# Shaping a minibinder against a GDSL family lipase

The starting design is a 69-residue minibinder that lays its third helix across a GDSL family lipase from Verrucomicrobiota, with its first helix touching alongside. The target sequence may represent just one domain.

Target: MIFDGDSITDGWQRGGLEIWAQRYGKLGAFDFGISGDRTEHLLWRLSSGQVDNLKPKLVAIMIGTNNLGNNQSVEDTVAGVKAVVADYRKRLPDAVILLQGVFPRGATPDNPFRAKIKAVNQEIAKLADGDKVIYVDFGDKFLEPDGSLSPKIMPDALHPNAAGYQIWADAIQPIIDKYFPAK

Starting design: MKKAVESLLRIAEKDIAAGERLLEEILRSDDPASVGIPDSNFVPTGEDARRLRRFFKQMLRVIEYLRSQ

Predicted structure:
Amino acid sequence: MIFDGDSITDGWQRGGLEIWAQRYGKLGAFDFGISGDRTEHLLWRLSSGQVDNLKPKLVAIMIGTNNLGNNQSVEDTVAGVKAVVADYRKRLPDAVILLQGVFPRGATPDNPFRAKIKAVNQEIAKLADGDKVIYVDFGDKFLEPDGSLSPKIMPDALHPNAAGYQIWADAIQPIIDKYFPAK
Amino acid sequence: MKKAVESLLRIAEKDIAAGERLLEEILRSDDPASVGIPDSNFVPTGEDARRLRRFFKQMLRVIEYLRSQ
């Protein structure tokens, strides 16, 4: 199994480390998240052979928040995510891609990133084909009833702590169980 | 940059510790040619250097995994 993305995915090795060891380390999973990475950085790593010798059953991808943070448009961010998914499909045709909606960012619903992220997620959800590309969005599980991001799960309104990683792990577990069933 | 990364990975495939030491020497040096990088003129700086270090460490784990197969 591969997890790919940015600092949020890389954070499995920090705030999420205990959960990673229990759930994904036992599967031999690779964490290819790199802090600050945008879609073009993932494409560069793929073109540099990062996955060429691997045969994962499942590739979990969450990427795009740093595109928006670098003042890239919603349209350009969507195009970047589409390109990453297409390149993974090309290089790993037998892998199933778990495309995850970008997490909500900013403490309150009126933060400009909230609308931009929602717009990106609405478009990238269309990449799901019911076969090799599966889309999931569990971003609402990080929100309080008033739509705020709880500092109890994302202290800086961007990066999950351990409690935030537990929410993530539980949200994707049904898909993990499908591709890595208990014997 | 790709040619330099390919050269570092070829060294690491033969000797993981040698590849890692050479990467760290490059990232500490302002002149990669002085540290003996074969077939490379790149001088990574700032964020590119940080990303390259992380990427290379991830690739070392891939190499270790493949050797254990």

The binder's third helix runs from the target's acidic D10 and D37, past W44, to a hydrophobic patch of F30, F32 and L54. Its N-terminal end meets target W44 and S47.

All structures and binding effects here are computed predictions, not experimental measurements. Each mutant is built on, and compared with, the best design so far, called the working design. Replacements always refer to binder residues.

## R51N/Q58L/L66K

In the third helix, R51 forms a salt bridge with target D37, Q58 hydrogen-bonds to the target's D31–G33 backbone, and L66 touches target N53. What follows from replacing them together?

The mutant is predicted to bind far worse, with no reliable placement on the target. Asparagine lacks arginine's charge and leucine cannot hydrogen-bond through its side chain, so lost polar anchors are a plausible cause.

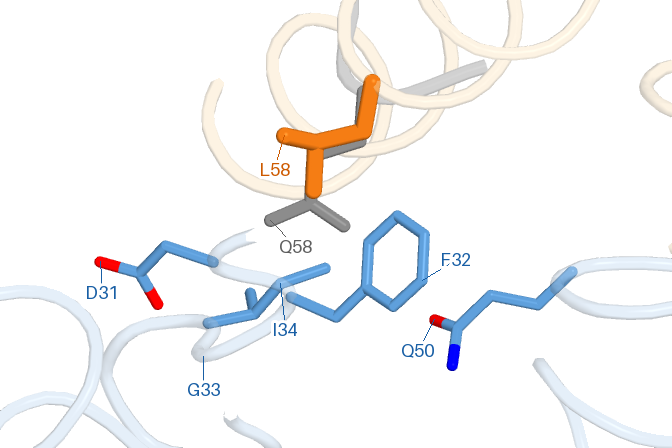
Q58L beside target D31–I34 and Q50, with the old side chain gray, the new one orange and target residues blue. The close-ups each come from a single predicted structure, whose polar contacts are dashed; the text goes by what most predictions agree on, which may be fewer bonds.

## R51I/R54Q/V62I/Y65K

Binder R51 and R54 pair with target D37 and D10, while V62 and Y65 cover the hydrophobic patch. How does this combination fare?

It brings a large predicted loss and no trustworthy pose. Removing the salt bridges while putting a charge at the patch probably weakens both ends of the helix.

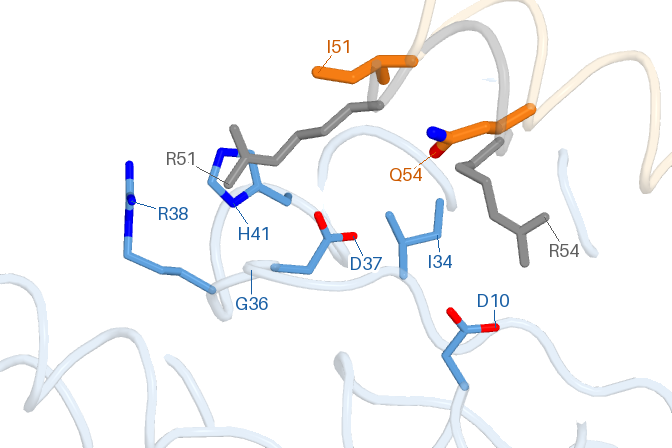
R51I/R54Q laid onto the earlier design's pose, near target D10, I34 and D37.

## K2L/R51Q

The binder's K2 hydrogen-bonds to target S47. Its R51, besides pairing with target D37, reaches the G36 backbone and H41. Can neutral residues serve here?

Binding is predicted to be worse. L2 rests against target S48, and Q51 keeps only a hydrogen bond to D37, likely a poor substitute for the charged pair.

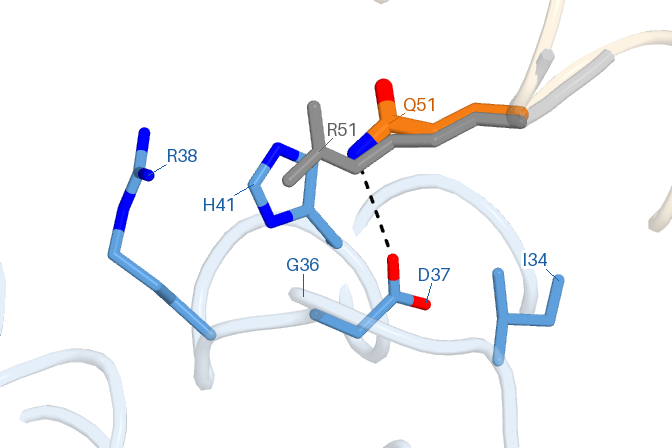
R51Q near target G36, D37 and H41.

## E13R/S40L/T45K/M59Q

Binder E13, in the first helix, and the loop residues S40 and T45 make no lasting target contact; M59 lies against target Q50. Do these replacements matter?

The mutant outperforms in silico and becomes the working design. Q59 still meets target Q50, the other new residues stay off the interface, and binder M1 loses target W44. The contacts do not explain the gain.

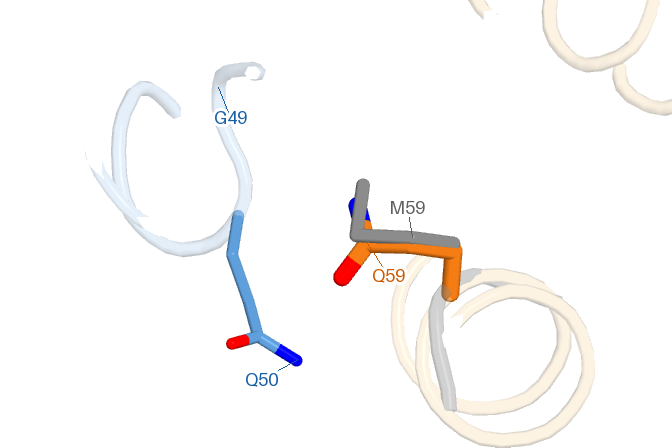
M59Q beside target G49 and Q50.

## K2E/E6R

In the first helix, K2 touches target W44 and S47, while E6 has no stable partner. What does reversing both charges do?

It is predicted to improve binding, and both replacements are carried forward. E2 loses the hydrogen bond to target S47 but stays in contact. R6 bonds to the S47 backbone, lies against S48 and forms a salt bridge with D52. This new anchor probably outweighs repulsion from nearby target R91.

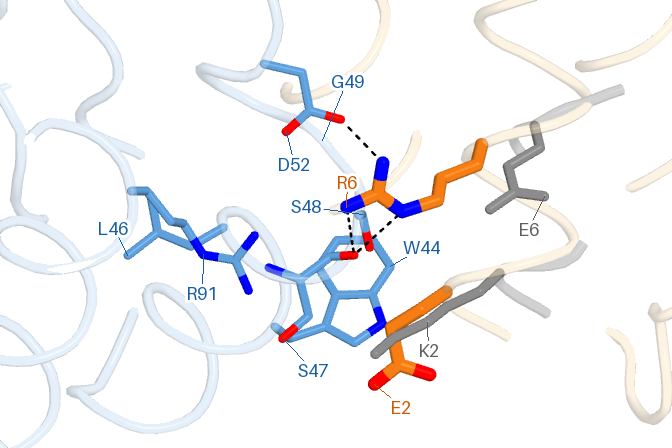
K2E/E6R near target W44, S47, S48, D52 and R91.

## R6S/R50L/R51Y/L66Y

Binder R6 and R51 pair with target D52 and D37, R50 bonds to the target's S35 backbone, and L66 meets N53. What happens with uncharged side chains throughout?

The mutant underperforms in silico. Y51 fits among target I34, H41 and W44 and hydrogen-bonds to D37 and R45, while Y66 reaches F30 and L54. However, S6 only grazes the target and L50 disengages. The added packing apparently cannot repay the arginines' loss.

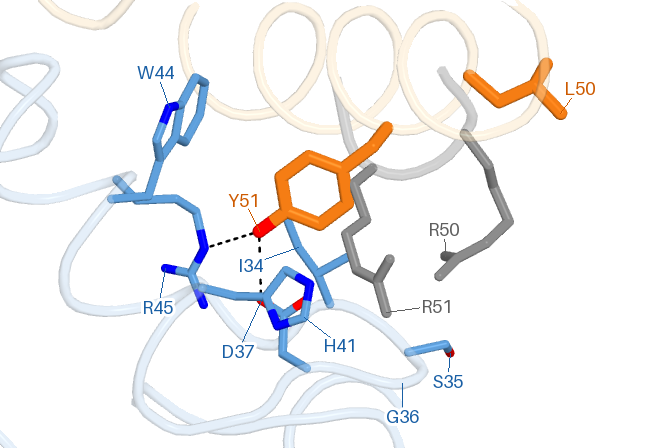
R51Y/R50L near target S35, D37, H41, W44 and R45.

## R50Y/R54Y/Y65D/L66Y

Along the third helix, R50 engages target S35, R54 pairs with D10, Y65 lies on F30 and L66 touches N53. How does redistributing the aromatic rings work out?

Predicted binding is far worse, and the pose is uncertain. Tyrosine cannot form a salt bridge, and aspartate is an unlikely partner for target F30; either could contribute.

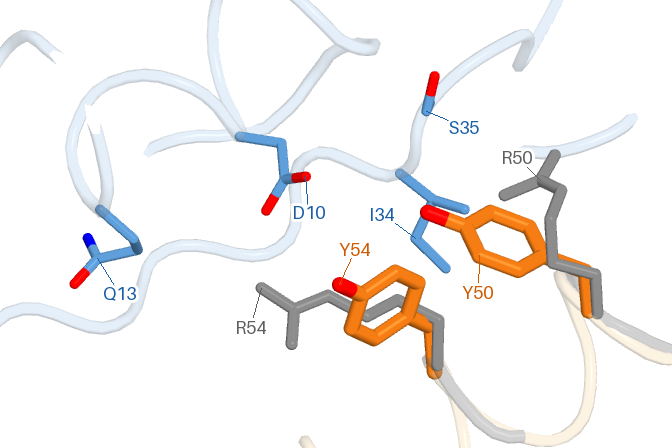
R54Y/R50Y near target D10, I34 and S35.

## R6E/D30F/L40S

Binder R6 grips target S47 and D52, whereas the binder's loop residues D30 and L40 have no regular partners. What is the effect of changing them?

The result is a large predicted loss. E6 merely brushes target S48, neighboring binder residues lose contacts, and the loop positions remain unengaged. Putting an acid near target D52 is the likeliest cause, consistent with the earlier gain from K2E/E6R.

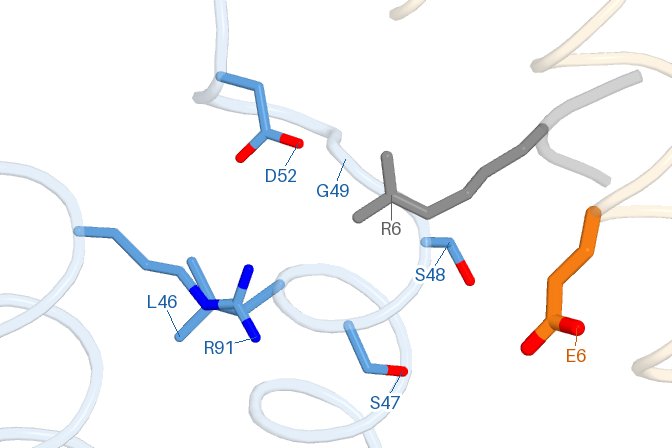
R6E near target S47, S48, D52 and R91.

## Q58N/Q59D

Binder Q58 hydrogen-bonds to the backbone of target D31 and G33, and Q59 lightly touches target Q50 and its surroundings. Will shorter polar side chains do?

The mutant is predicted to bind far worse. N58 keeps only contact with target F32, apparently too short for the backbone bonds. D59 hardly engages, and binder R6 loses its salt bridge to target D52.

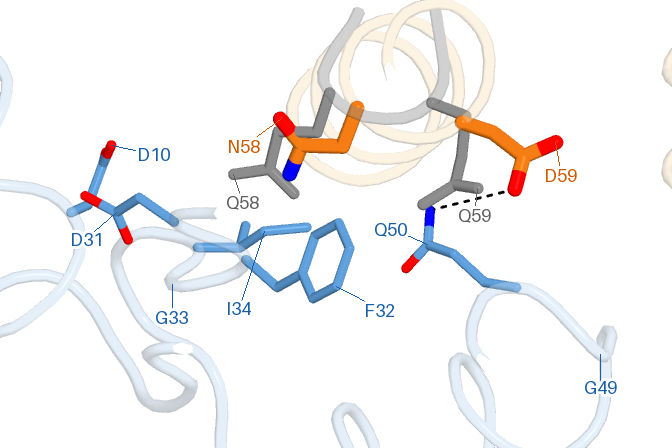
Q58N/Q59D near target D31–I34 and Q50.

## E2T/R50M/L52I/Q58L

Binder E2 touches target W44 and S47, and binder L52 skims W44; R50 and Q58 both bond to target backbone. How does this more hydrophobic set compare?

It is predicted to impair binding. T2 hydrogen-bonds to target W44 and I52 settles against it, but M50 disengages. L58 retains packing with target F32 and I34 without the backbone bonds, suggesting that filling the space is not enough.

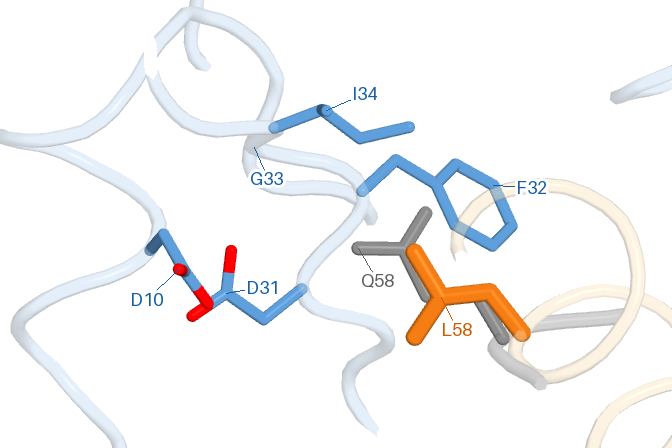
Q58L beside target D31–I34.

## E2D/R51I/F55L/Y65E

Binder F55 nestles among target W44, R45, S48 and Q50. Binder E2 also meets W44, R51 pairs with D37, and Y65 covers F30. What comes of replacing all four?

A large predicted loss follows, with no dependable binding arrangement. Losing a salt bridge and the aromatic contacts together may leave too little to locate the helix.

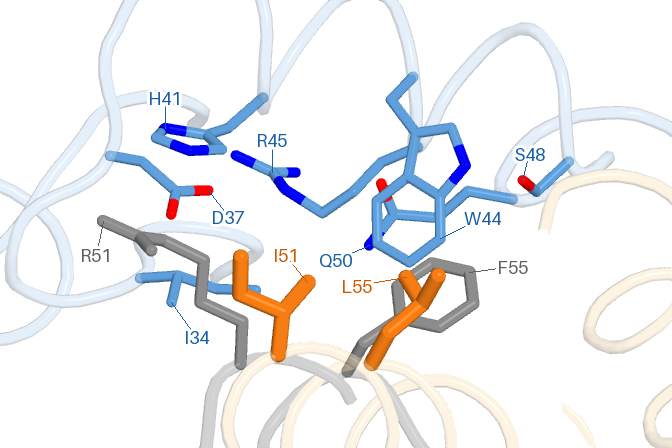
F55L/R51I near target D37, H41, W44 and R45.

## L52V/R54N

The binder's L52 is marginal to target W44, while its R54 pairs with D10 and leans on I34. What does shortening both achieve?

The mutant is predicted to bind worse. V52 remains marginal, and N54 keeps target I34 but loses D10. The missing salt bridge is the more obvious explanation.

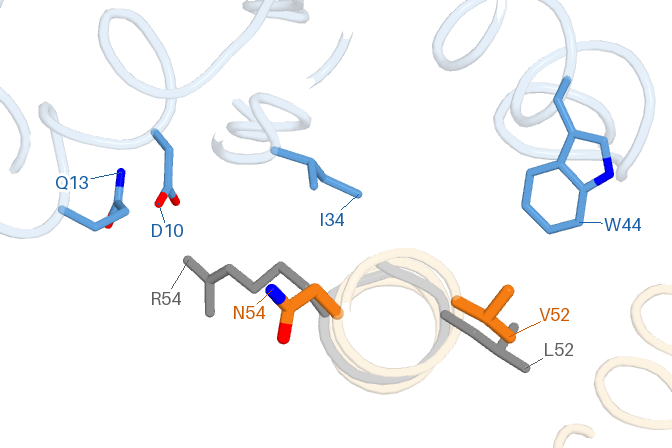
R54N/L52V near target D10, I34 and W44.

## V5I/S29A/R54K

Binder V5 touches target W44 and S48, S29 sits in a loop with no steady partner, and R54 pairs with target D10. Do conservative replacements make a difference?

They yield a predicted gain, and all three enter the working design. I5 keeps the same partners, perhaps filling the space better, and A29 stays unengaged. K54 preserves the target D10 and I34 contacts, although it approaches the positive R14. No replacement can be credited individually.

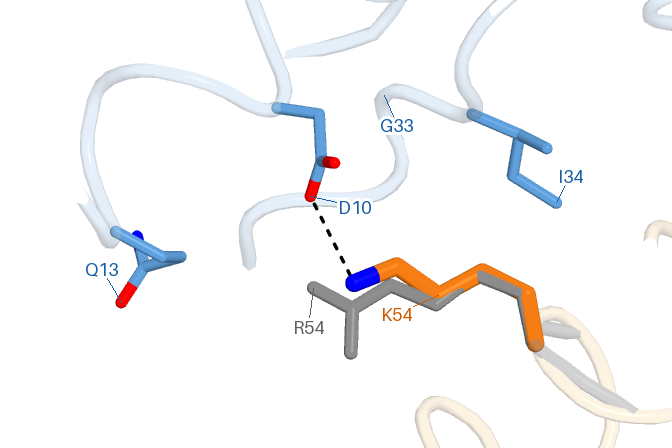
R54K near target D10 and I34.

## F55M/L66I

Binder F55 occupies the site around target W44, and L66 rests on target N53. How do other hydrophobic side chains compare?

Predicted binding is about the same, so the working design stays. M55 retains target W44, R45 and Q50 but not S48, while I66 only skims N53. Flexible methionine seems able to stand in for the ring, though contacts also shift elsewhere.

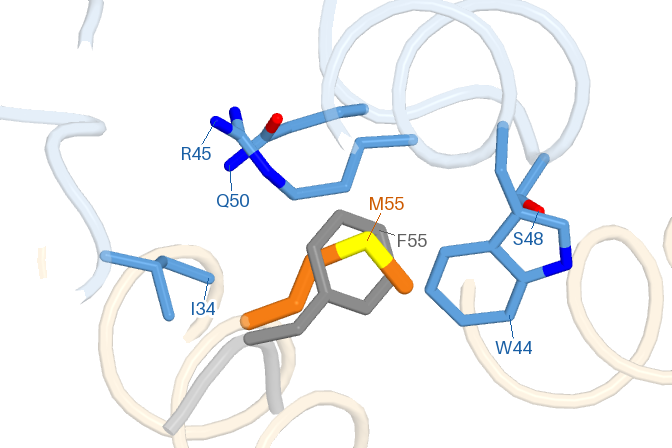
F55M among target W44, R45, S48 and Q50.

## R50A/Q59M

Binder R50 bonds to the backbone of target S35, and Q59 lies loosely by target Q50. What if the first becomes alanine and the second returns to methionine?

The mutant underperforms heavily in silico. M59 lies against target Q50, but A50 makes no lasting contact and the first helix loses some packing. The missing backbone bond may matter, as may undoing M59Q, part of an earlier predicted gain.

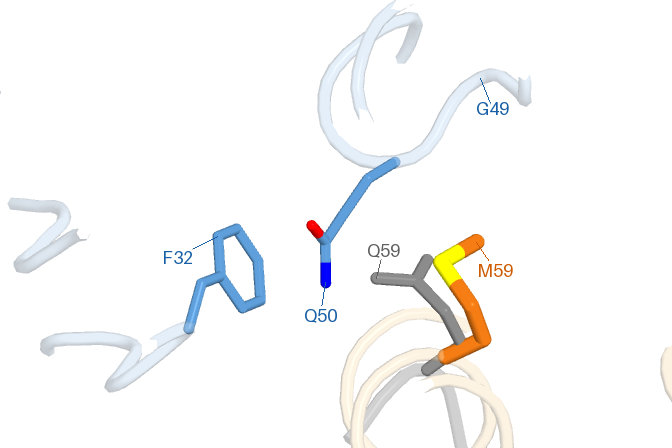
Q59M near target F32, G49 and Q50.

## R50Q/F55Y/Q58H/Q59T

Binder R50 and Q58 bond to target backbone, F55 sits against target W44, and Q59 grazes target Q50. Can other polar groups take these places?

Binding is predicted to be far worse. The new binder Q50 and T59 disengage, Y55 loses target W44 and S48, and H58 bonds to D31 but no longer G33. Binder R6 also loses target D52, so the damage appears to be distributed.

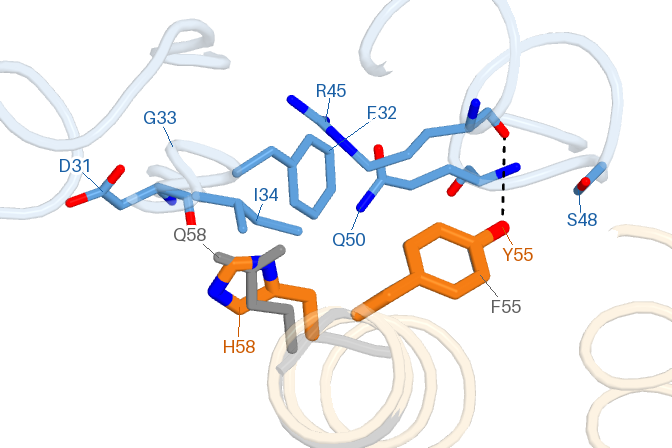
F55Y/Q58H near target D31, G33, R45 and Q50.

## R51Y/Q59R

Binder R51 pairs with target D37, while Q59 makes only light contacts. What do a ring and a longer, charged side chain offer?

The outcome is a large predicted loss. Y51 hydrogen-bonds to target D37 and R45, and R59 reaches the backbone of G49, Q50 and D52. Yet the D37 salt bridge disappears, along with binder R50's bond to target S35. The new contacts evidently fail to compensate.

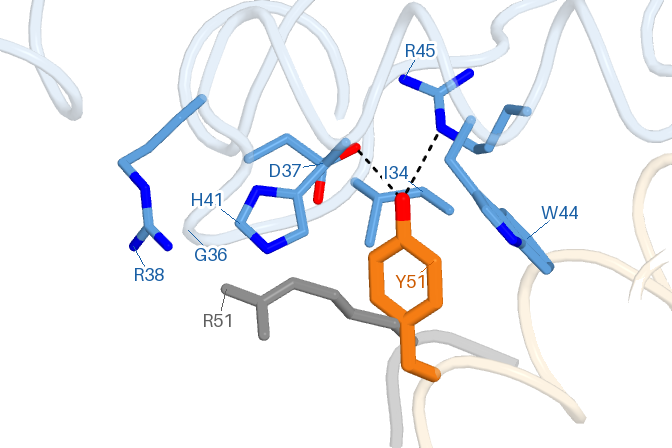
R51Y near target I34, D37, W44 and R45.

## E2Q/R51Y/Y65K

Binder E2 touches target W44 and S47, R51 pairs with D37, and Y65 lies on F30. How does tyrosine at 51 fare in this company?

The mutant is predicted to bind far worse. Y51 again bonds to target D37 and R45, but Q2 loses W44, K65 leaves F30, and binder R50 releases S35. Both ends of the third helix seem to loosen.

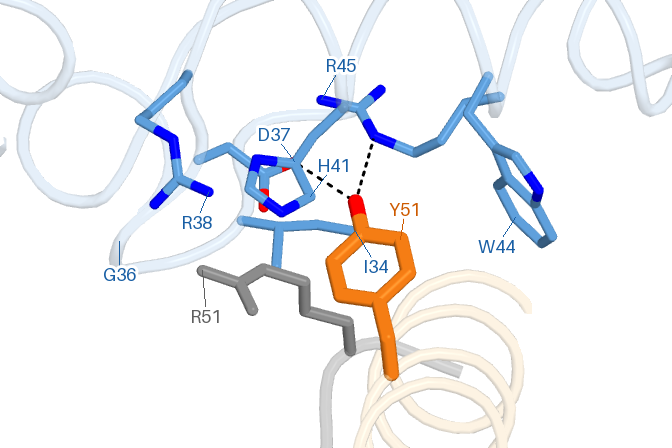
R51Y near target D37, H41, W44 and R45.

## The final design and what the target asks for

The best design combines E13R/S40L/T45K/M59Q, K2E/E6R and V5I/S29A/R54K. It is predicted to bind far better than the start, with a confidently modelled interface.

Final design: MEKAIRSLLRIARKDIAAGERLLEEILRADDPASVGIPDLNFVPKGEDARRLRKFFKQQLRVIEYLRSQ

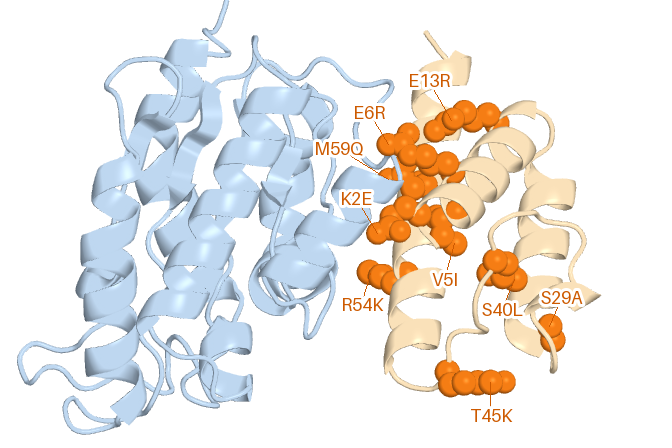
The final complex, with the target pale blue, the binder pale orange and side chains that differ from the start as orange spheres.

Because replacements came in groups, the preferences of individual positions are inferences. The predictions favor positive side chains facing the target's acids: binder R6 for D52, R51 for D37, and lysine or arginine at 54 for D10. They also favor long polar side chains that reach exposed target backbone, namely binder R50 for S35 and Q58 for D31 and G33.

Hydrophobic contacts complete the predicted interface. Binder I5 and F55 sit against target W44, with methionine apparently tolerated at 55, while V62 and Y65 cover the patch around target F30.

The predictions argue against an acid at binder position 6, a charge at 65, a shorter or nonpolar residue at 58, and trading the charged anchors for extra packing.